Interviewer: The target is a lipoprotein SmpA/OmlA domain-containing protein from unclassified Candidatus Omnitrophota, possibly just one domain of it.

Target sequence: MRNALIISCLMLLAFASDCRAEGLDSLIELGRSQAEMQKQYAEETRAFEKVKKGIGAGAIAKGQTKDAIKTKYGEPVIAVKDSNGKREKWIYKPEASSFFKGIRAALVFTEEGLLDEARLEER

Starting minibinder: SFKEEIERSLVNRVEIIMNDPGVDDPRLRGKMMEYAREEAPFYASATIAIIELAGGKISDEELSDILNKFADRIFLAAYAKFPNQ

Modelled complex:
Amino acid sequence: MRNALIISCLMLLAFASDCRAEGLDSLIELGRSQAEMQKQYAEETRAFEKVKKGIGAGAIAKGQTKDAIKTKYGEPVIAVKDSNGKREKWIYKPEASSFFKGIRAALVFTEEGLLDEARLEER
Amino acid sequence: SFKEEIERSLVNRVEIIMNDPGVDDPRLRGKMMEYAREEAPFYASATIAIIELAGGKISDEELSDILNKFADRIFLAAYAKFPNQ
């Protein structure tokens, strides 16, 4: 009884140690990758803040080109086309937001590359 | 297993992201989802490590936040790897 309990505890410790070591390596690698991306995340957050201000002030308006928006406000985090390739959606978000939670800005461009819609979203 | 449940949750979350913002290119979606499935075990291990470092107790909300952040990271890495243009 006592020996079986000791053996069970040793097996649990060995399992926990193996899982912890593997998971710790994953966390360390994620931390190094996050540090390398710090400048990119700061630029993305800055671009989002400019776009948020531009939407609120009405400076981002229907009919503006993709190039004009990029030049004035910066690169989106995501630029994707719909299934037909006719419209393009740009997402700006701060690093603090995820795709599931937090504020983001969405811009939609026509096939001709002209802004059709700009909005702030909170999830 | 618990790790496999986390892996499936991460893959499902990446799929949800692809549907919102309305990405419909099946070629890119397939490659991005294959990438997500390959990466999910790594992030599941990281999730388990976080839970263990927290003493095995995190709230459902805290776990959801971790999974959302990891799914974001998987999706953005896939997006960078398989750009539309």

Designer: All the structures and binding effects here are model predictions, with no experiment behind them.

Interviewer: The starting design is our reference. Its F75, in helix 3, rests against the target's I78 and F99. What does F75W do?

Designer: The variant comes out far behind in the prediction, with no reliable placement on the target. Tryptophan's larger ring system may not fit where phenylalanine does.

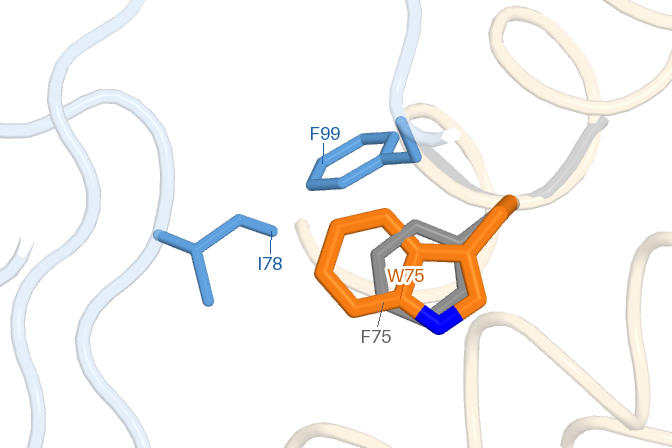
F75W laid onto the earlier design's pose near target I78 and F99, with the old side chain gray, the new one orange and target residues blue. Throughout, dashed lines are the polar contacts of just the one model drawn; the text counts only contacts that most of the models share.

Interviewer: In the same helix, N68 lies against the target's F100. How does N68Y fare?

Designer: It also falls far behind, and the model cannot settle on a complex. An aromatic neighbour might seem to suit F100, but there is probably too little room for one.

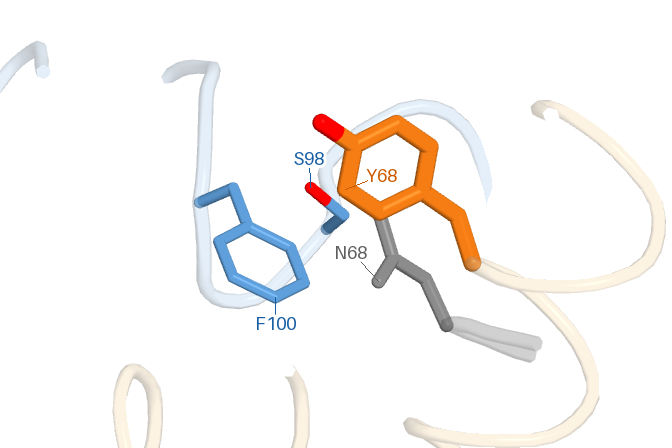
N68Y with target S98 and F100.

Interviewer: Binder L76 shares the target's I78 and F99 with F75. What about L76Y?

Designer: The prediction puts it behind, again without a trustworthy binding mode. Tyrosine brings a rigid ring and a polar hydroxyl, either of which could disturb this hydrophobic patch.

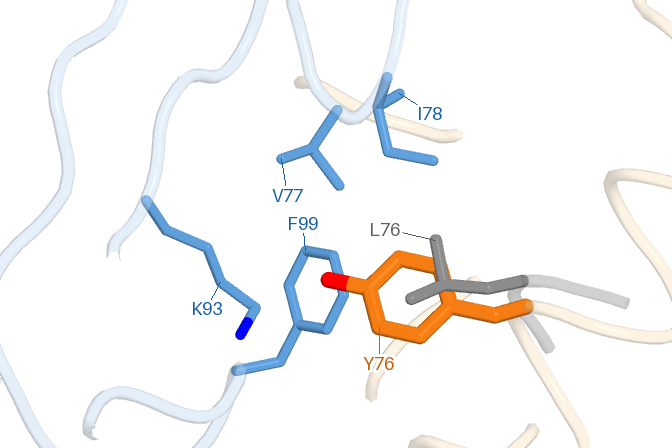
L76Y with target V77, I78, K93 and F99.

Interviewer: A71, also in helix 3, only grazes the target's F100. And A71Y?

Designer: Far behind, with the docking uncertain. A light contact need not mean spare space: the ring may crowd the target or the binder's own helices.

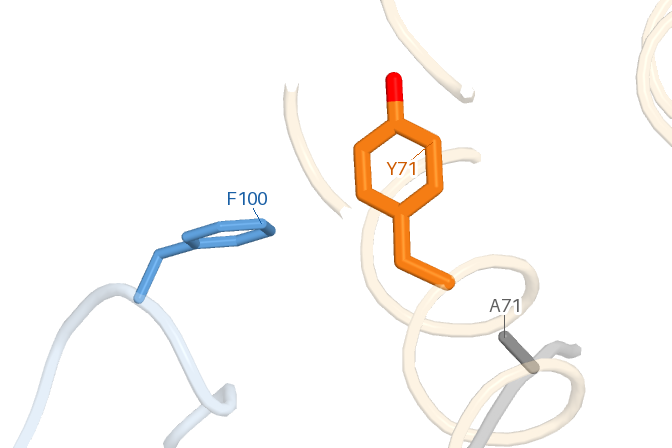
A71Y with target F100.

Interviewer: F42M and I58V come together. F42, in binder helix 2, touches the target's S26, E29 and L30, while loop residue I58 has no persistent target contact.

Designer: This variant comes out far ahead in the prediction and becomes the reference. M42 leans on S26 and forms a backbone hydrogen bond with it, and V58 stays clear of the target. A flexible chain may sit more easily here than a ring, but neither substitution can be credited separately.

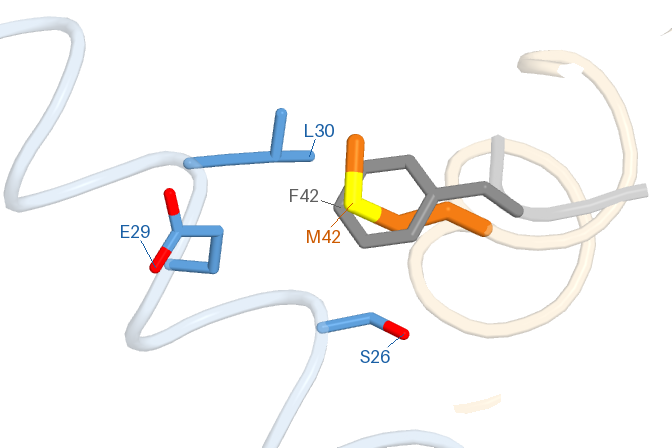
F42M with target S26, E29 and L30.

Interviewer: With M42 now against the target's S26, what happens with M42L?

Designer: It comes out about level, so methionine stays. Leucine reaches the target's S26, E29 and L30, as phenylalanine did, and binder D24 gains a hydrogen bond to the backbone of target S83. The added contacts bring no predicted advantage.

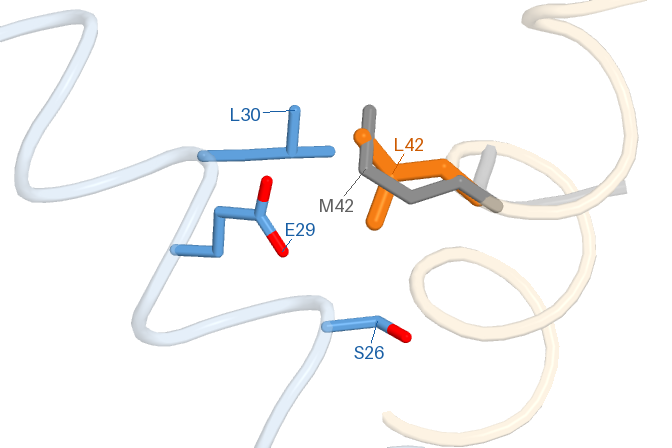
M42L with target S26, E29 and L30.

Interviewer: D72, in helix 3, forms a salt bridge with the target's K93, touches S98 and F99, and hydrogen-bonds to the F99 backbone. What follows from D72F?

Designer: The variant drops far behind, and no dependable complex emerges. Phenylalanine offers neither a charge nor side-chain hydrogen bonding, so it likely forfeits those polar links while adding bulk.

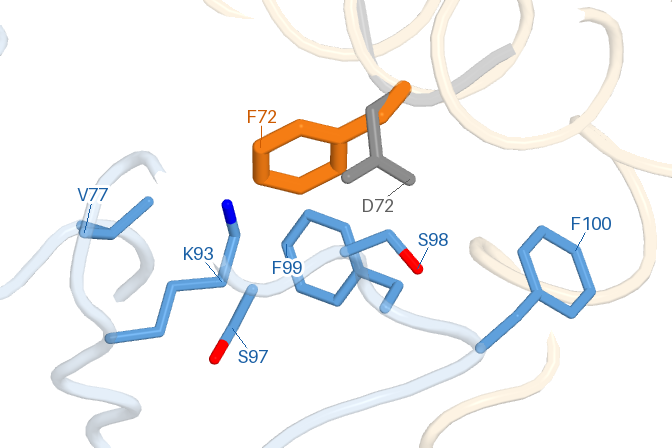
D72F laid onto the earlier design's pose, with target residues including K93, S98 and F99.

Interviewer: D20, in helix 1, makes salt bridges with the target's R104 and R123. How about D20K?

Designer: That lands far behind in the prediction, with no convincing placement. Reversing the charge presumably turns attraction to the arginines into repulsion.

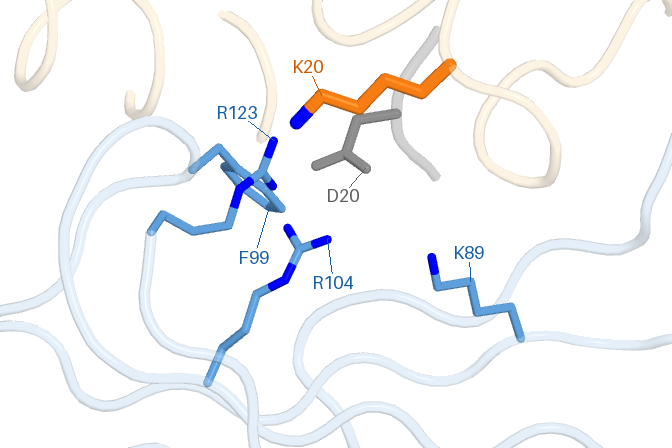
D20K laid onto the earlier design's pose, with target K89, F99, R104 and R123.

Interviewer: Binder loop residue V23 brushes the target's V80. Where does V23N end up?

Designer: Far behind, and the model is unsure how it docks. Losing such a light contact hardly explains that. Valine may help shape the loop, or asparagine may be too polar for its surroundings.

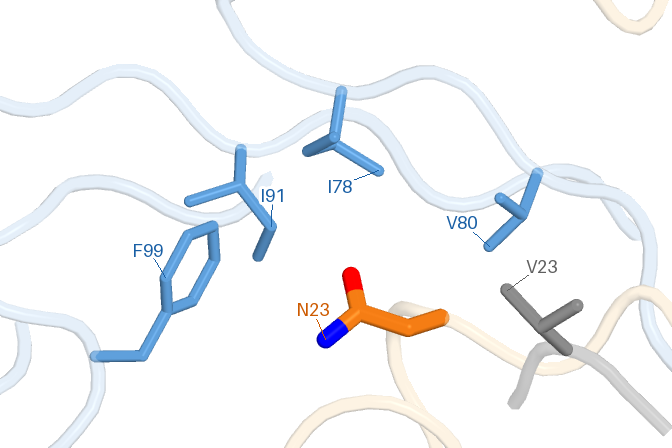
V23N laid onto the earlier design's pose, with target I78, V80, I91 and F99.

Interviewer: Another variant pairs L53Y with Q85N. L53, in helix 2, just reaches the target's L27, and the terminal Q85 skims its V80 and K81.

Designer: The pair comes out behind. Neither new residue keeps a lasting target contact, the binder shifts, and its A46 loses touch with target S26. Tyrosine's bulk could cause the shift, but the effects cannot be separated.

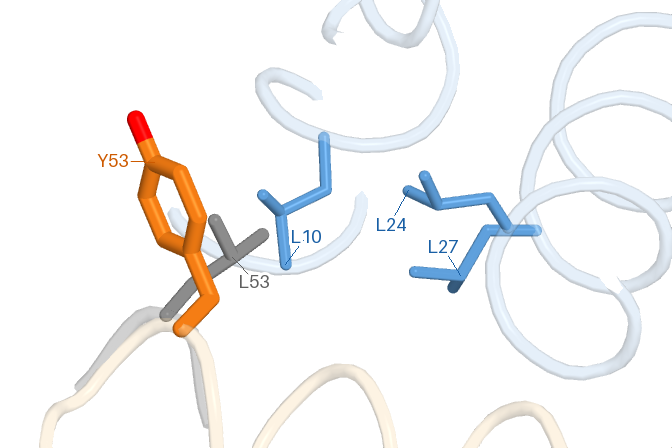
L53Y with target L10, L24 and L27.

Interviewer: P83, in the binder's tail, makes no consistent contact with the target. What does P83K do?

Designer: It moves far ahead in the prediction and is the new reference. Lysine makes no consistent contact either, so the interface does not explain the gain. Freeing the backbone from proline's constraint or changing the charge might matter.

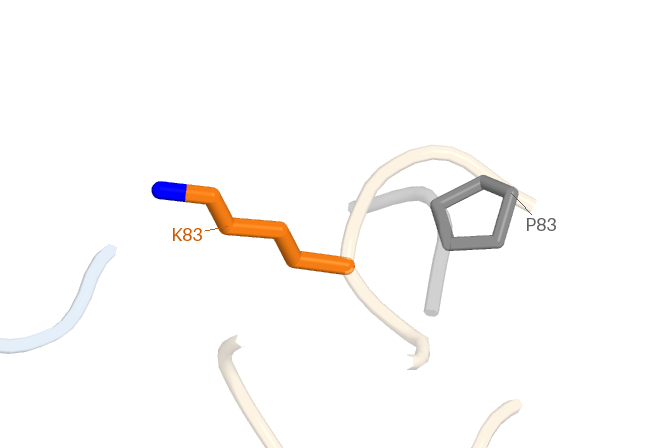
P83K, with no target residue close enough to be drawn.

Interviewer: P21, at the end of helix 1, has a backbone hydrogen bond with the target's K89. And P21L?

Designer: It comes out ahead and takes over as the reference. Leucine nestles against the target's I91 and F99, plausibly covering that hydrophobic surface better. The adjoining binder loop adjusts too: V23 trades target I78 and F99 for V80, D25 leaves V80, and D24 hydrogen-bonds to target S83 and its backbone.

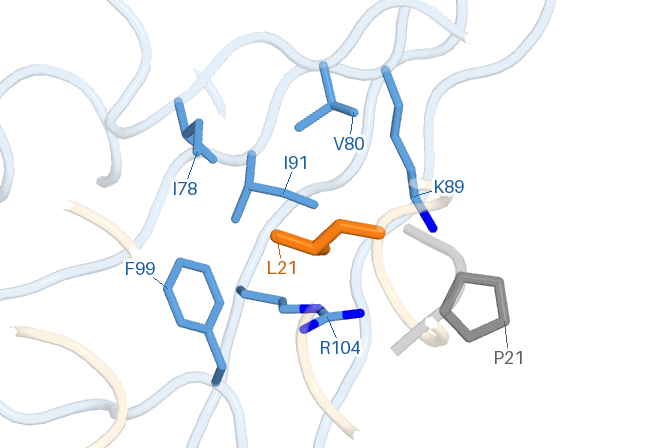
P21L with target residues including K89, I91 and F99.

Interviewer: Back at binder M42, still resting on the target's S26, what about M42K?

Designer: The prediction is essentially unchanged, and methionine is kept. Lysine forms a salt bridge with the target's E29, perhaps too exposed to water to add much. With methionine, leucine and lysine performing alike, this position looks tolerant.

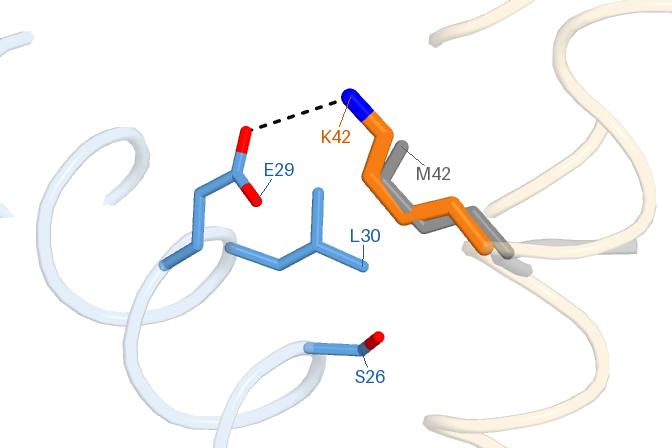
M42K with target S26, E29 and L30.

Interviewer: K69, in helix 3, hydrogen-bonds to the target backbone at E95 and S97, close to the like charge of target K93. How does K69R compare?

Designer: They come out about even, so lysine remains. Arginine bonds to the backbone at E95 and A96 and lies against A96. Either long, positive side chain seems able to donate hydrogen bonds to this target loop.

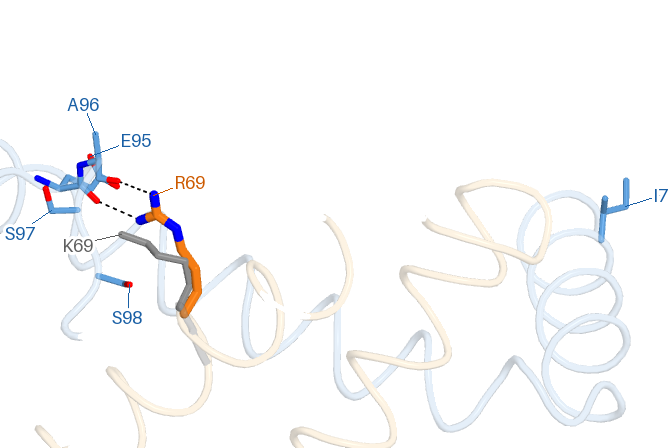
K69R with target residues including E95, A96 and S97.

Interviewer: R13, in helix 1, lies along the target's F100. What comes of R13K?

Designer: Little changes in the prediction, and the reference holds. Lysine keeps the F100 contact, suggesting that a long, positive side chain is enough here.

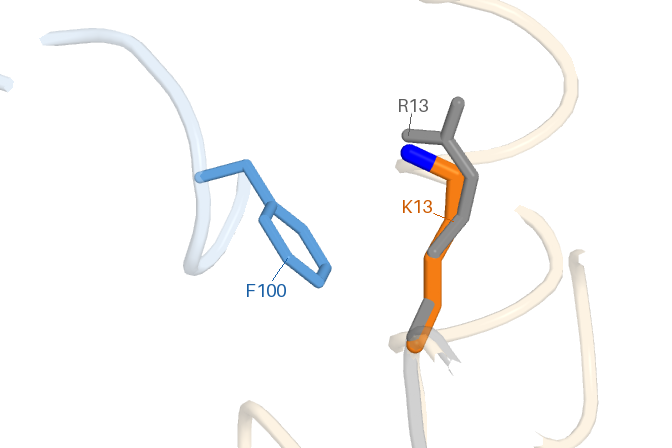
R13K with target F100.

Interviewer: Binder L76 now contacts the target's V77, I78 and F99. What does L76A give?

Designer: A variant that comes out behind. Alanine holds none of those contacts steadily, probably because it is too short. Since tyrosine also trailed, a medium-sized aliphatic side chain appears to fit best.

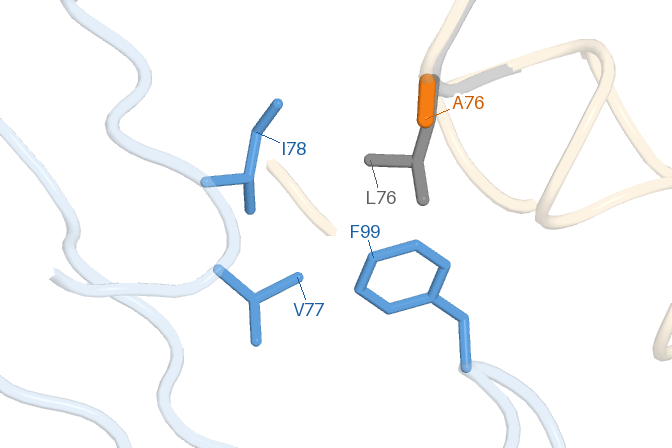
L76A with target V77, I78 and F99.

Interviewer: What about V23S with F75W? In the reference, V23 sits against the target's V80, and F75 against its I78 and F99.

Designer: Together they finish far behind. S23 only glances off V80 and K81, and W75 keeps I78 but loses F99. Binder L21 also loses F99, D72 its salt bridge to target K93, and Y79 its contact with I78. Tryptophan may wedge the patch apart, consistent with its earlier result alone, but serine's share is unknown.

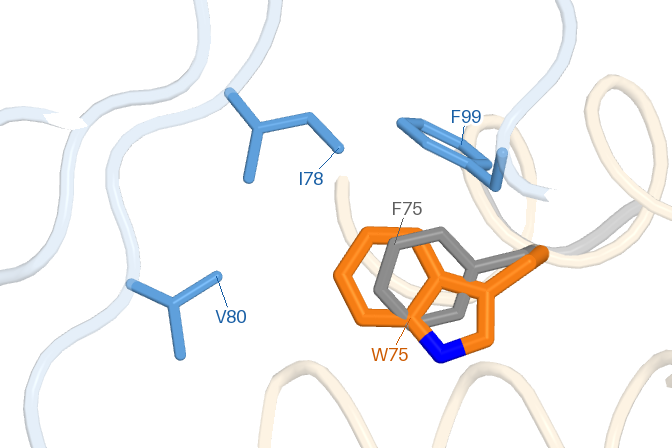
F75W with target I78, V80 and F99.

Interviewer: Which design is best overall?

Designer: The one carrying P21L, F42M, I58V and P83K. It comes out far ahead of the start in the prediction, with a confidently modelled interface.

Final sequence: SFKEEIERSLVNRVEIIMNDLGVDDPRLRGKMMEYAREEAPMYASATIAIIELAGGKVSDEELSDILNKFADRIFLAAYAKFKNQ

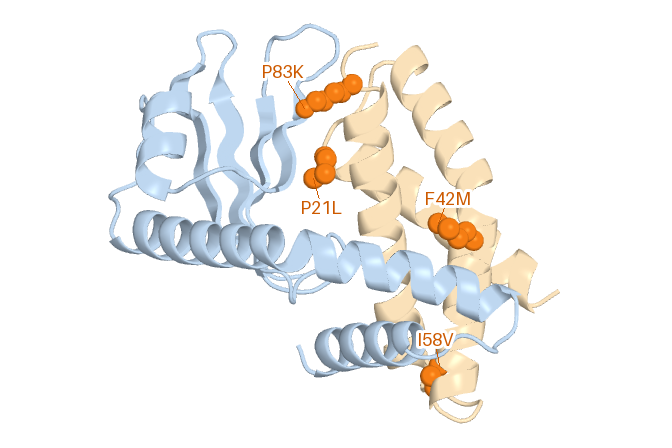
The final complex, with the target pale blue, the binder pale orange and side chains that differ from the start as orange spheres.

Interviewer: So what does this target want from a binder?

Designer: The predictions favor closely fitted hydrophobic cover for the target's I78, I91 and F99, supplied by binder L21, F75 and L76, with Y79 alongside and V23 against target V80. The neighbouring F100 is met by binder I16, I17, N68 and either arginine or lysine at 13.

Around that patch, they favor aspartate at binder 20 for target R104 and R123, aspartate at 72 for K93 and the F99 backbone, and lysine or arginine at 69 for the E95 loop. The target helix bearing S26, L27 and L30 is covered by binder Y43, A46, A49, I50, F70 and R73, though these were not varied. Beside it, binder 42 accepts methionine, leucine or lysine. Away from the interface, lysine is favored over proline at binder 83.

The predictions argue against larger aromatic side chains at binder 68, 71, 72, 75 and 76, against alanine at 76, against a positive charge at 20, and against a polar replacement for V23.